# Mutating a nanobody against a Planctomycetota CARDB domain

A phenylalanine flanked by aspartates stood out at this site, offering a binder an aromatic ring amid negative charge. The target was a CARDB domain-containing protein from a Planctomycetota bacterium, and the binder was a nanobody. All structures and outcomes here came from computation, and none was checked by experiment.

Target sequence: MAGTLPRTATVVLAAVLIASSGCGRRSDIDLTFDHGLRSSPTPPTSLVPLTLSFDIINDSLDDVDNVEWVINRDGVAFKSGIIGHIDDGDFDFGTVSFTETAGSHIYEFVIDPANRIRERSEDNNVSVITVVVPPGGTG

Starting nanobody: QVQLQESGGGLVQAGGSLRLSCAASGNTRLVRYVGWYRQAPGKEREFVAAIAKKGKTDYADSVKGRFTISRDNAKNTVYLQMNSLKPEDTAVYYCASLGGRYWGQGTQVTVSS

Backbone model:
């Protein structure tokens, strides 16, 4: 199968719920991404590590600390981390690398999954890609 | 409000170089993250390169090693140095800030073979 599958036919909508112990849980921060989740190499193989990369933009006038992120794989929690600090109007990025098995895999990147920070645009905090790894050797 | 103005496009032969500029005016404190994007006729706009306020950079795979993004914060200007140009780089190039909220008008880059 020499398929280039179209990226994402369905957008997973994440509702931003602000839950905090404080009154007036209004946040001025909008965490988002410019290009979202990307993978390499292209085309992927099961014999060369697959690298997922992403960006997180602090689209606000306030600094933000301890920005959590997760990547889900085929609907299951897979990788997570914390960006310690992002200046106002700045960005940071990260990568994870691993050997993937043959088959079609869906990766979902989520910024601030616990909704600690209210976001002005909920559709900008989830990025989904599909990576089709061709049959090959096993790692 | 922020206004972004691209310049530096033009016609160049394959293997040549161009330097694009993205000059910001208005409320330039809002110009933090800046990205370059391009759109060829009949194609979707695609990411080229970005630079953070403190200078961290990111590049599309198709341009890594050939393009270099930089900024001069004192001049509120971001630059895209494009080397080893290929016909596939032909497009209108746009700069944008704040996740694409402010876009320039675009500058044409044409690479002839």
């Amino acid at each position: 199968m020499a398929g280039t599958l179209p990226r994402t036919a369905t957008v997973v909508l994440a509702a931003v719920l602000i839950a905090s112990s404080g009154c007036g849980r209004r946040s001025d921060i909008d965490l988002t991404f410019d290009h979202g989740l990307r993978s390499s190499p292209t085309p992927p193989t099961s014999l060369v590590p697959l690298t997922l990369s992403f960006d997180i933009i602090n689209d606000s006038l306030d600094d933000v600390d301890n920005v959590e992120w997760v990547i889900n794989r085929d609907g299951v929690a897979f990788k997570s981390g914390i960006i310690g600090h992002i200046d106002d109007g700045d960005f940071d990025f990260g990568t994870v690398s691993f050997t993937e098995t043959a088959g079609s895999h869906i990766y979902e990147f989520v910024i601030d999954p616990a909704n600690r920070i209210r976001e002005r645009s909920e559709d900008n905090n989830v990025s989904v890609i599909t990576v089709v790894v061709p049959p090959g050797g096993t790692g | 409000q922020v206004q972004l103005q691209e310049s530096g496009g033009g016609l160049v032969q394959a293997g040549g170089s161009l330097r694009l500029s993205c000059a910001a005016s208005g409320n330039t404190r809002l110009v933090r993250y800046v990205g370059w994007y391009r759109q060829a006729p009949g194609k979707e706009r695609e990411f080229v390169a970005a630079i953070a306020k403190k200078g961290k950079t990111d590049y599309a795979d198709s341009v890594k090693g050939r393009f270099t993004i930089s900024r001069d914060n004192a001049k509120n200007t971001v630059y895209l140095q494009m080397n080893s140009l290929k016909p596939e780089d032909t497009a209108v190039y746009y700069c944008a800030s704040l996740g694409g909220r402010y876009w320039g008008q675009g500058t044409q880059v044409t690479v002839s073979s």

Numbering runs sequentially along each chain, without any antibody scheme. Every mutation was in the binder, and each mutant was built on and compared with the running best, initially the starting nanobody.

## 1. Alanine 52 to arginine

Changing alanine 52 to arginine in CDR2 was computed to be unfavorable. Ala52 had rested against the target's Phe91, whereas the mutant could not be placed reliably. Arginine might seem suited to an acidic surface, but it probably lacked room beside the ring.

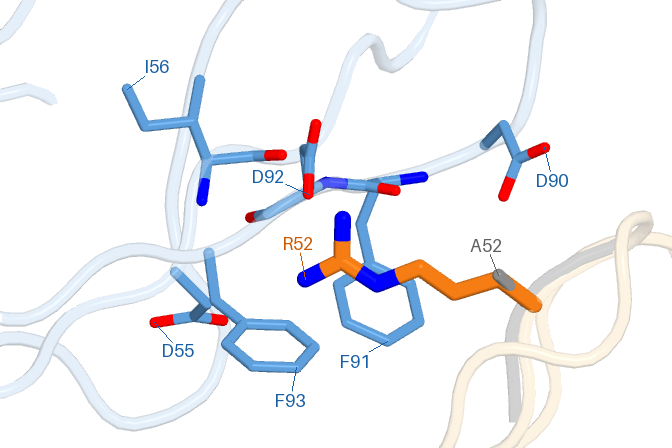
Alanine 52 to arginine, overlaid on the earlier pose near target Asp90, Phe91 and Phe93, with the old side chain gray, the new one orange and target residues blue. Only one of the repeated predictions is pictured each time, with dashes for its possible hydrogen bonds; the text counts only contacts that most of the models share.

## 2. Lysine 53 to glutamine

Lysine 53 to glutamine, also in CDR2, came out as unfavorable in the computation. The lysine had formed a salt bridge with target Asp88, and no dependable pose emerged without it. Glutamine can hydrogen bond but is neutral, which suggested that the charge mattered.

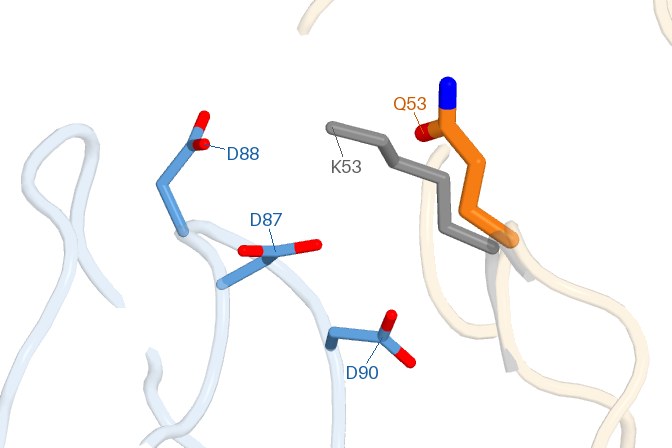
Lysine 53 to glutamine, overlaid on the earlier pose near target Asp87, Asp88 and Asp90.

## 3. Arginine 32 to tyrosine, lysine 53 to glutamate, aspartate 58 to leucine

Together, arginine 32 to tyrosine in CDR1 and lysine 53 to glutamate and aspartate 58 to leucine in CDR2 were computed to be unfavorable. Arg32 and Lys53 had both paired with target Asp88, while Asp58 had hydrogen bonded to target His35. The mutant's placement was uncertain. Replacing Asp88's positive partners with a neutral ring and an acid plausibly hurt, though no single mutation could be blamed.

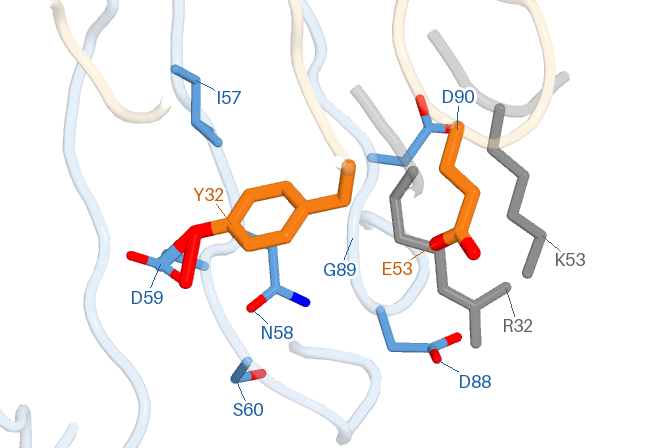
Arginine 32 to tyrosine and lysine 53 to glutamate, shown with target Asp59, Asp88 and Asp90.

## 4. Arginine 32 to tyrosine

On its own, arginine 32 to tyrosine was computed to be unfavorable. Tyrosine could not reproduce the salt bridge to target Asp88, and the model found no convincing arrangement. The binder's Lys53 was still present, so it apparently could not compensate.

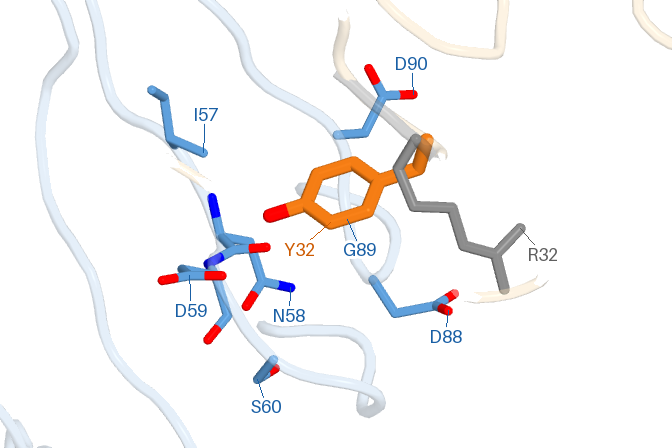
Arginine 32 to tyrosine, overlaid on the earlier pose near target Asp59, Asp88 and Asp90.

## 5. Alanine 52 to serine

Alanine 52 to serine was computed to be essentially neutral. Serine kept alanine's contact with target Phe91, and also touched and hydrogen bonded to target Asp90. Its small size seemed tolerable, but the new bond brought no net gain, perhaps because burying a hydroxyl costs interactions with water. Alanine was retained.

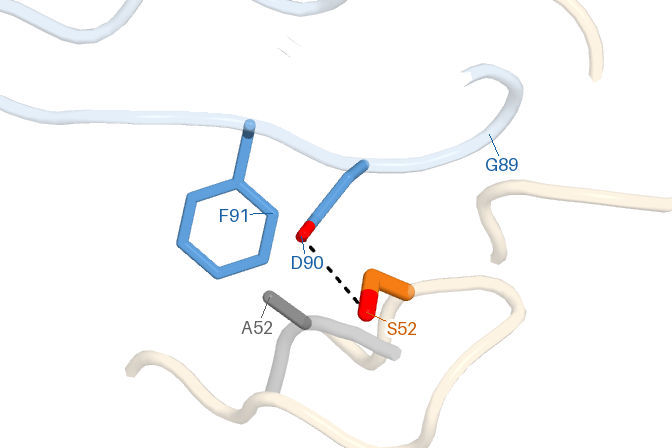
Alanine 52 to serine, shown with target Gly89, Asp90 and Phe91.

## 6. Tyrosine 33 to asparagine

The computed effect of tyrosine 33 to asparagine in CDR1 was unfavorable. Tyr33 had hydrogen bonded to target Asp34 while lying against that residue, Ile57 and Phe91. The mutant had no trustworthy pose, presumably because a short amide could not span both the polar and hydrophobic partners.

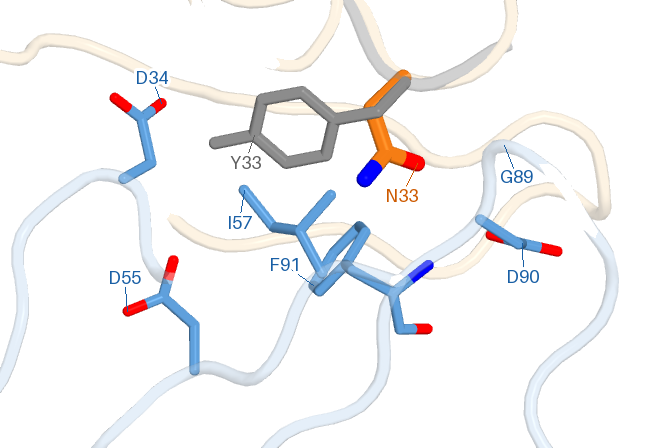
Tyrosine 33 to asparagine, overlaid on the earlier pose near target Asp34, Ile57 and Phe91.

## 7. Alanine 52 to leucine

Alanine 52 to leucine was computed to be unfavorable. Leucine is a common partner for an aromatic ring, yet alanine's contact with target Phe91 gave way to an unresolved binding mode. Alongside the arginine and serine results, this pointed to limited space.

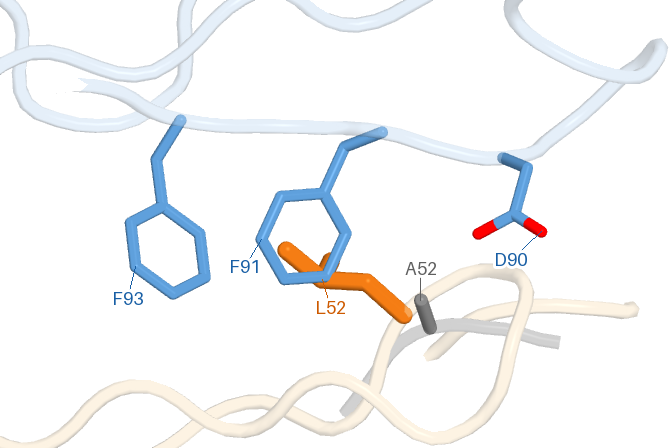
Alanine 52 to leucine, overlaid on the earlier pose near target Asp90, Phe91 and Phe93.

## 8. Arginine 32 to lysine, isoleucine 51 to phenylalanine, arginine 101 to methionine

Combining arginine 32 to lysine, isoleucine 51 to phenylalanine in CDR2 and arginine 101 to methionine in CDR3 was computed to be unfavorable. Arg32 had bridged to target Asp88, Ile51 had made no consistent contact, and Arg101 had sat near the like-charged target Arg120. Despite keeping the charge at 32 and removing a possible repulsion, the mutant could not be positioned with confidence. The contacts did not reveal why.

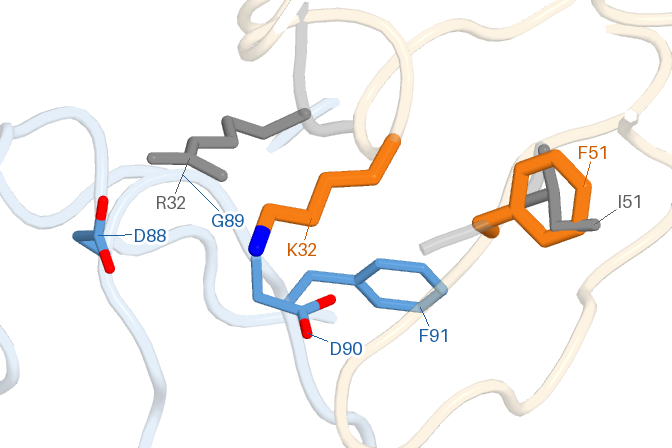
Arginine 32 to lysine and isoleucine 51 to phenylalanine, overlaid on the earlier pose near target Asp88 and Phe91.

## 9. Lysine 56 to leucine

For lysine 56 to leucine in CDR2, the computed result was unfavorable. Lys56 had only grazed target Phe91 and Asp92, so its contacts hardly explained why the pose became unreliable. Its charge may have helped at longer range among the aspartates.

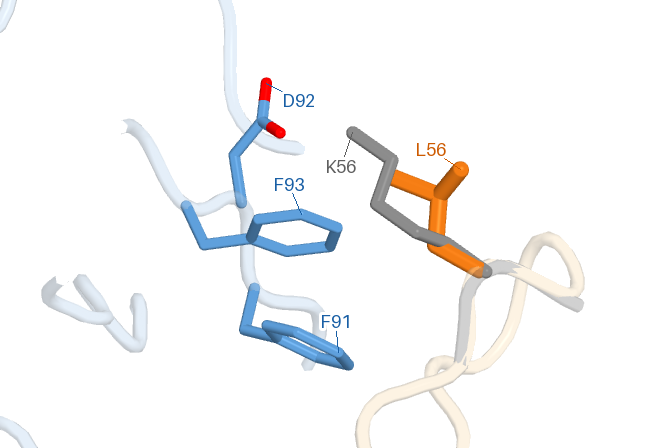
Lysine 56 to leucine, overlaid on the earlier pose near target Phe91, Asp92 and Phe93.

## 10. Arginine 32 to phenylalanine, tyrosine 59 to phenylalanine, arginine 101 to lysine

Arginine 32 to phenylalanine, tyrosine 59 to phenylalanine in CDR2 and arginine 101 to lysine were jointly computed to be unfavorable, with no credible pose. The binder's Tyr59 had lacked a lasting contact, and position 101, near target Arg120, stayed positive. Losing the salt bridge to target Asp88 was the likeliest cause, though it was not isolated here.

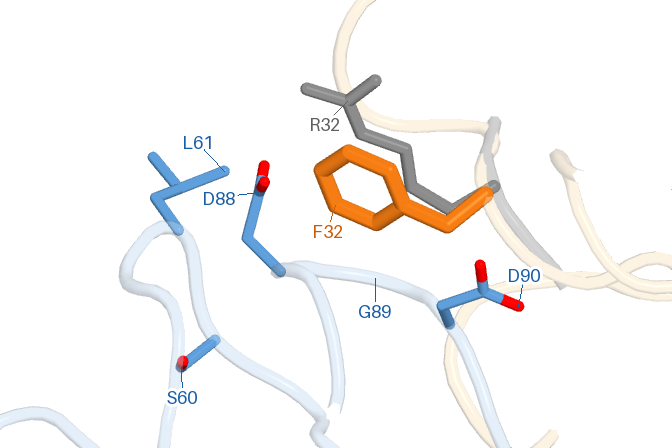
Arginine 32 to phenylalanine, overlaid on the earlier pose near target Leu61, Asp88 and Asp90.

## 11. Leucine 98 to tyrosine

Leucine 98 to tyrosine in CDR3 was computed to be strongly favorable. Leucine had merely brushed target Asp59. In a shifted pose, tyrosine lay against target Asp28 and Leu61 and hydrogen bonded to Asp28. A longer side chain with a polar tip seemed to suit this mixed patch, although the repositioning may also have contributed. This mutant became the running best.

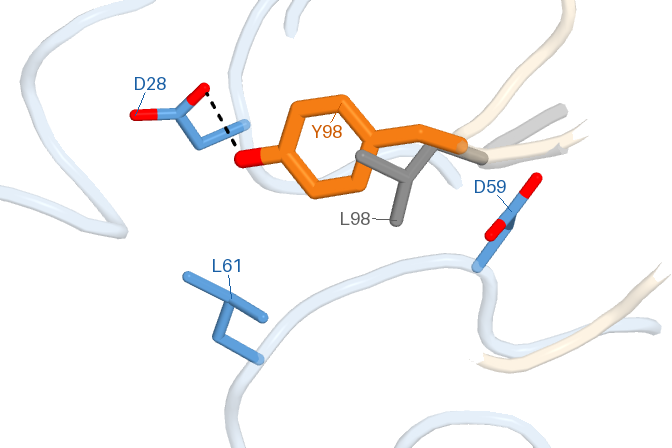
Leucine 98 to tyrosine, with the old binder overlaid on the new pose near target Asp28, Asp59 and Leu61.

## 12. Aspartate 58 to serine, tyrosine 98 to glutamate, arginine 101 to tyrosine

The combination of aspartate 58 to serine, tyrosine 98 to glutamate and arginine 101 to tyrosine was computed to be strongly unfavorable. In the running best, Asp58 had hydrogen bonded to target His35 and touched Phe91 and Phe93, while Tyr98 and Arg101 had engaged target Asp28 by a hydrogen bond and a salt bridge, respectively. No reliable pose remained. Glutamate probably repelled Asp28, but the mutations could not be separated.

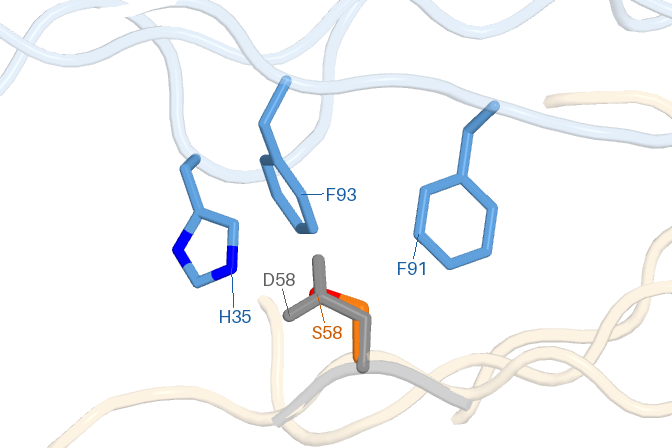
Aspartate 58 to serine, overlaid on the earlier pose near target His35, Phe91 and Phe93.

## 13. Glycine 100 to lysine

The computation found glycine 100 to lysine in CDR3 favorable. Glycine had made no persistent contact, whereas lysine reached target Asp34 and formed a salt bridge. It likely helped by adding a complementary charge without sacrificing a contacting side chain. Lys100 joined Tyr98 in the running best.

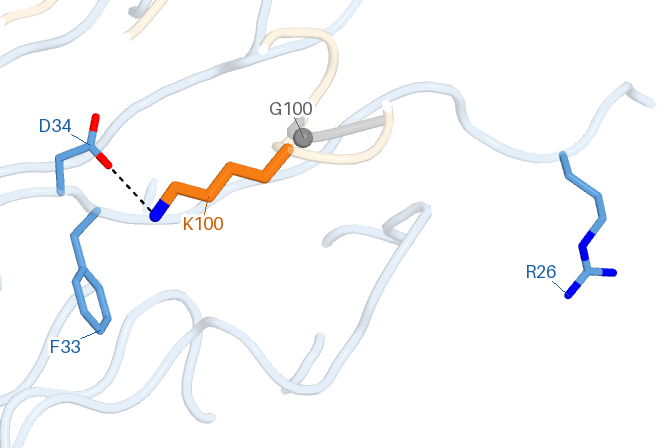
Glycine 100 to lysine, shown with target Arg26, Phe33 and Asp34.

## 14. Arginine 29 to asparagine, aspartate 58 to asparagine, glycine 99 to aspartate

Made together, arginine 29 to asparagine in CDR1, aspartate 58 to asparagine and glycine 99 to aspartate in CDR3 were computed to be strongly unfavorable. Arg29 had skimmed target Leu61, Asp58 had bonded to target His35, and Gly99 had made a backbone hydrogen bond to target Asp59. The mutant's binding mode was left in doubt. Placing an acid beside Asp59 was one plausible cause, though it was not tested alone.

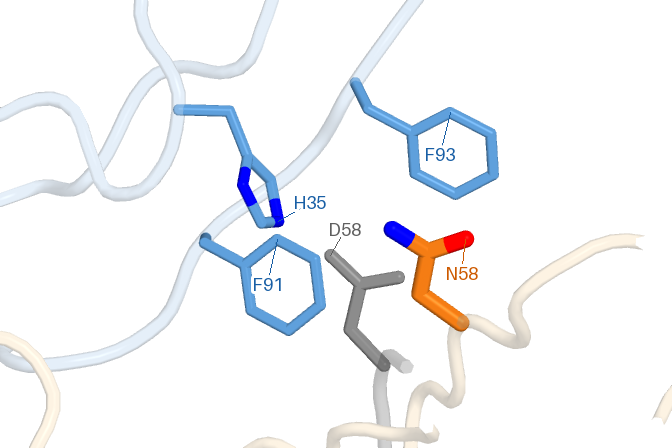
Aspartate 58 to asparagine, shown with target His35, Phe91 and Phe93.

## 15. Lysine 56 to arginine, tyrosine 59 to asparagine, glycine 99 to alanine

Lysine 56 to arginine, tyrosine 59 to asparagine and glycine 99 to alanine were computed to be favorable as a group. By now Lys56 lay against target Phe91 and hydrogen bonded to its backbone. Arginine kept both interactions and added a salt bridge to target Asp90. Ala99 preserved the backbone bond to target Asp59 and gained contact with target Asp30, while Asn59, like the tyrosine, scarcely met target His35.

Elsewhere, the binder's Tyr33 gained a backbone hydrogen bond to target Asp59 and Arg101 paired with target Asp30, although Tyr98 stopped packing against Asp28. Arginine's reach and alanine's methyl may both have helped, but credit could not be divided. All three mutations entered the running best.

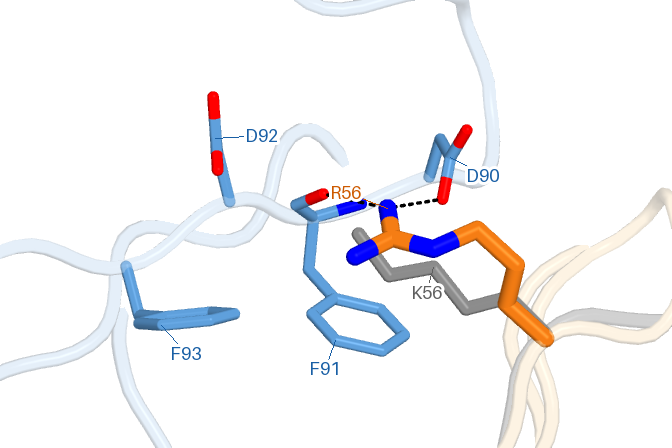
Lysine 56 to arginine, shown with target Asp90, Phe91 and Asp92.

## 16. Alanine 52 to asparagine

Alanine 52 to asparagine was computed to be strongly unfavorable. Alanine had nestled against target Asp90 and Phe91. Asparagine touched Phe91 and hydrogen bonded to its backbone, but lost Asp90, and the pose moved. The binder's Arg32 gained contacts along target Asp88 to Asp90, while Leu30 and Arg32 left target Leu61 and Tyr33 lost its backbone bond to target Asp59. The larger side chain appeared to displace CDR1, outweighing the new bond.

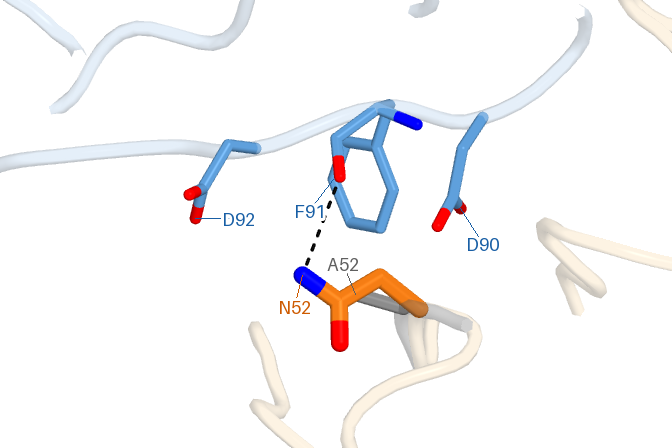
Alanine 52 to asparagine, with the old binder overlaid on the new pose near target Asp90, Phe91 and Asp92.

## What this target wanted from a binder

The overall best was mutant 15, which differed from the start at Arg56, Asn59, Tyr98, Ala99 and Lys100. Its predicted interface was confident and far more favorable than the starting one.

Final nanobody: QVQLQESGGGLVQAGGSLRLSCAASGNTRLVRYVGWYRQAPGKEREFVAAIAKKGRTDNADSVKGRFTISRDNAKNTVYLQMNSLKPEDTAVYYCASYAKRYWGQGTQVTVSS

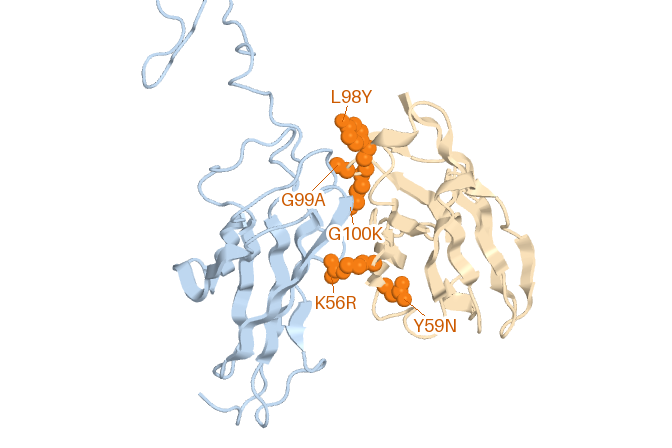
The final complex, with the target pale blue, the binder pale orange and side chains that differ from the start as orange spheres.

The predictions favored positive binder side chains facing the target's aspartates: Arg32 and Lys53 at Asp88, Lys54 at Asp87, Arg56 at Asp90, Lys100 at Asp34 and Arg101 at Asp30. Single mutations supported this at 32, 53, 56 and 100, while the other pairings rested on modelled contacts.

They also favored tyrosine where polar and hydrophobic surfaces met. The binder's Tyr33 linked target Asp34 with Ile57 and Phe91, and Tyr98 ended up hydrogen bonding to target Asp28 and Arg120. Position 52, against target Phe91, did best with alanine or serine. In supporting roles, the binder's Leu30 met target Leu61, Tyr37 met Asp34, Phe47 and Asp58 met His35, and Asp61 paired with Arg38.

The predictions argued against larger side chains at 52, losing the ring at 33, and removing the positive charge at 32, 53 or 56. New acids at 53, 98 and 99 also looked risky, though each appeared only alongside other mutations.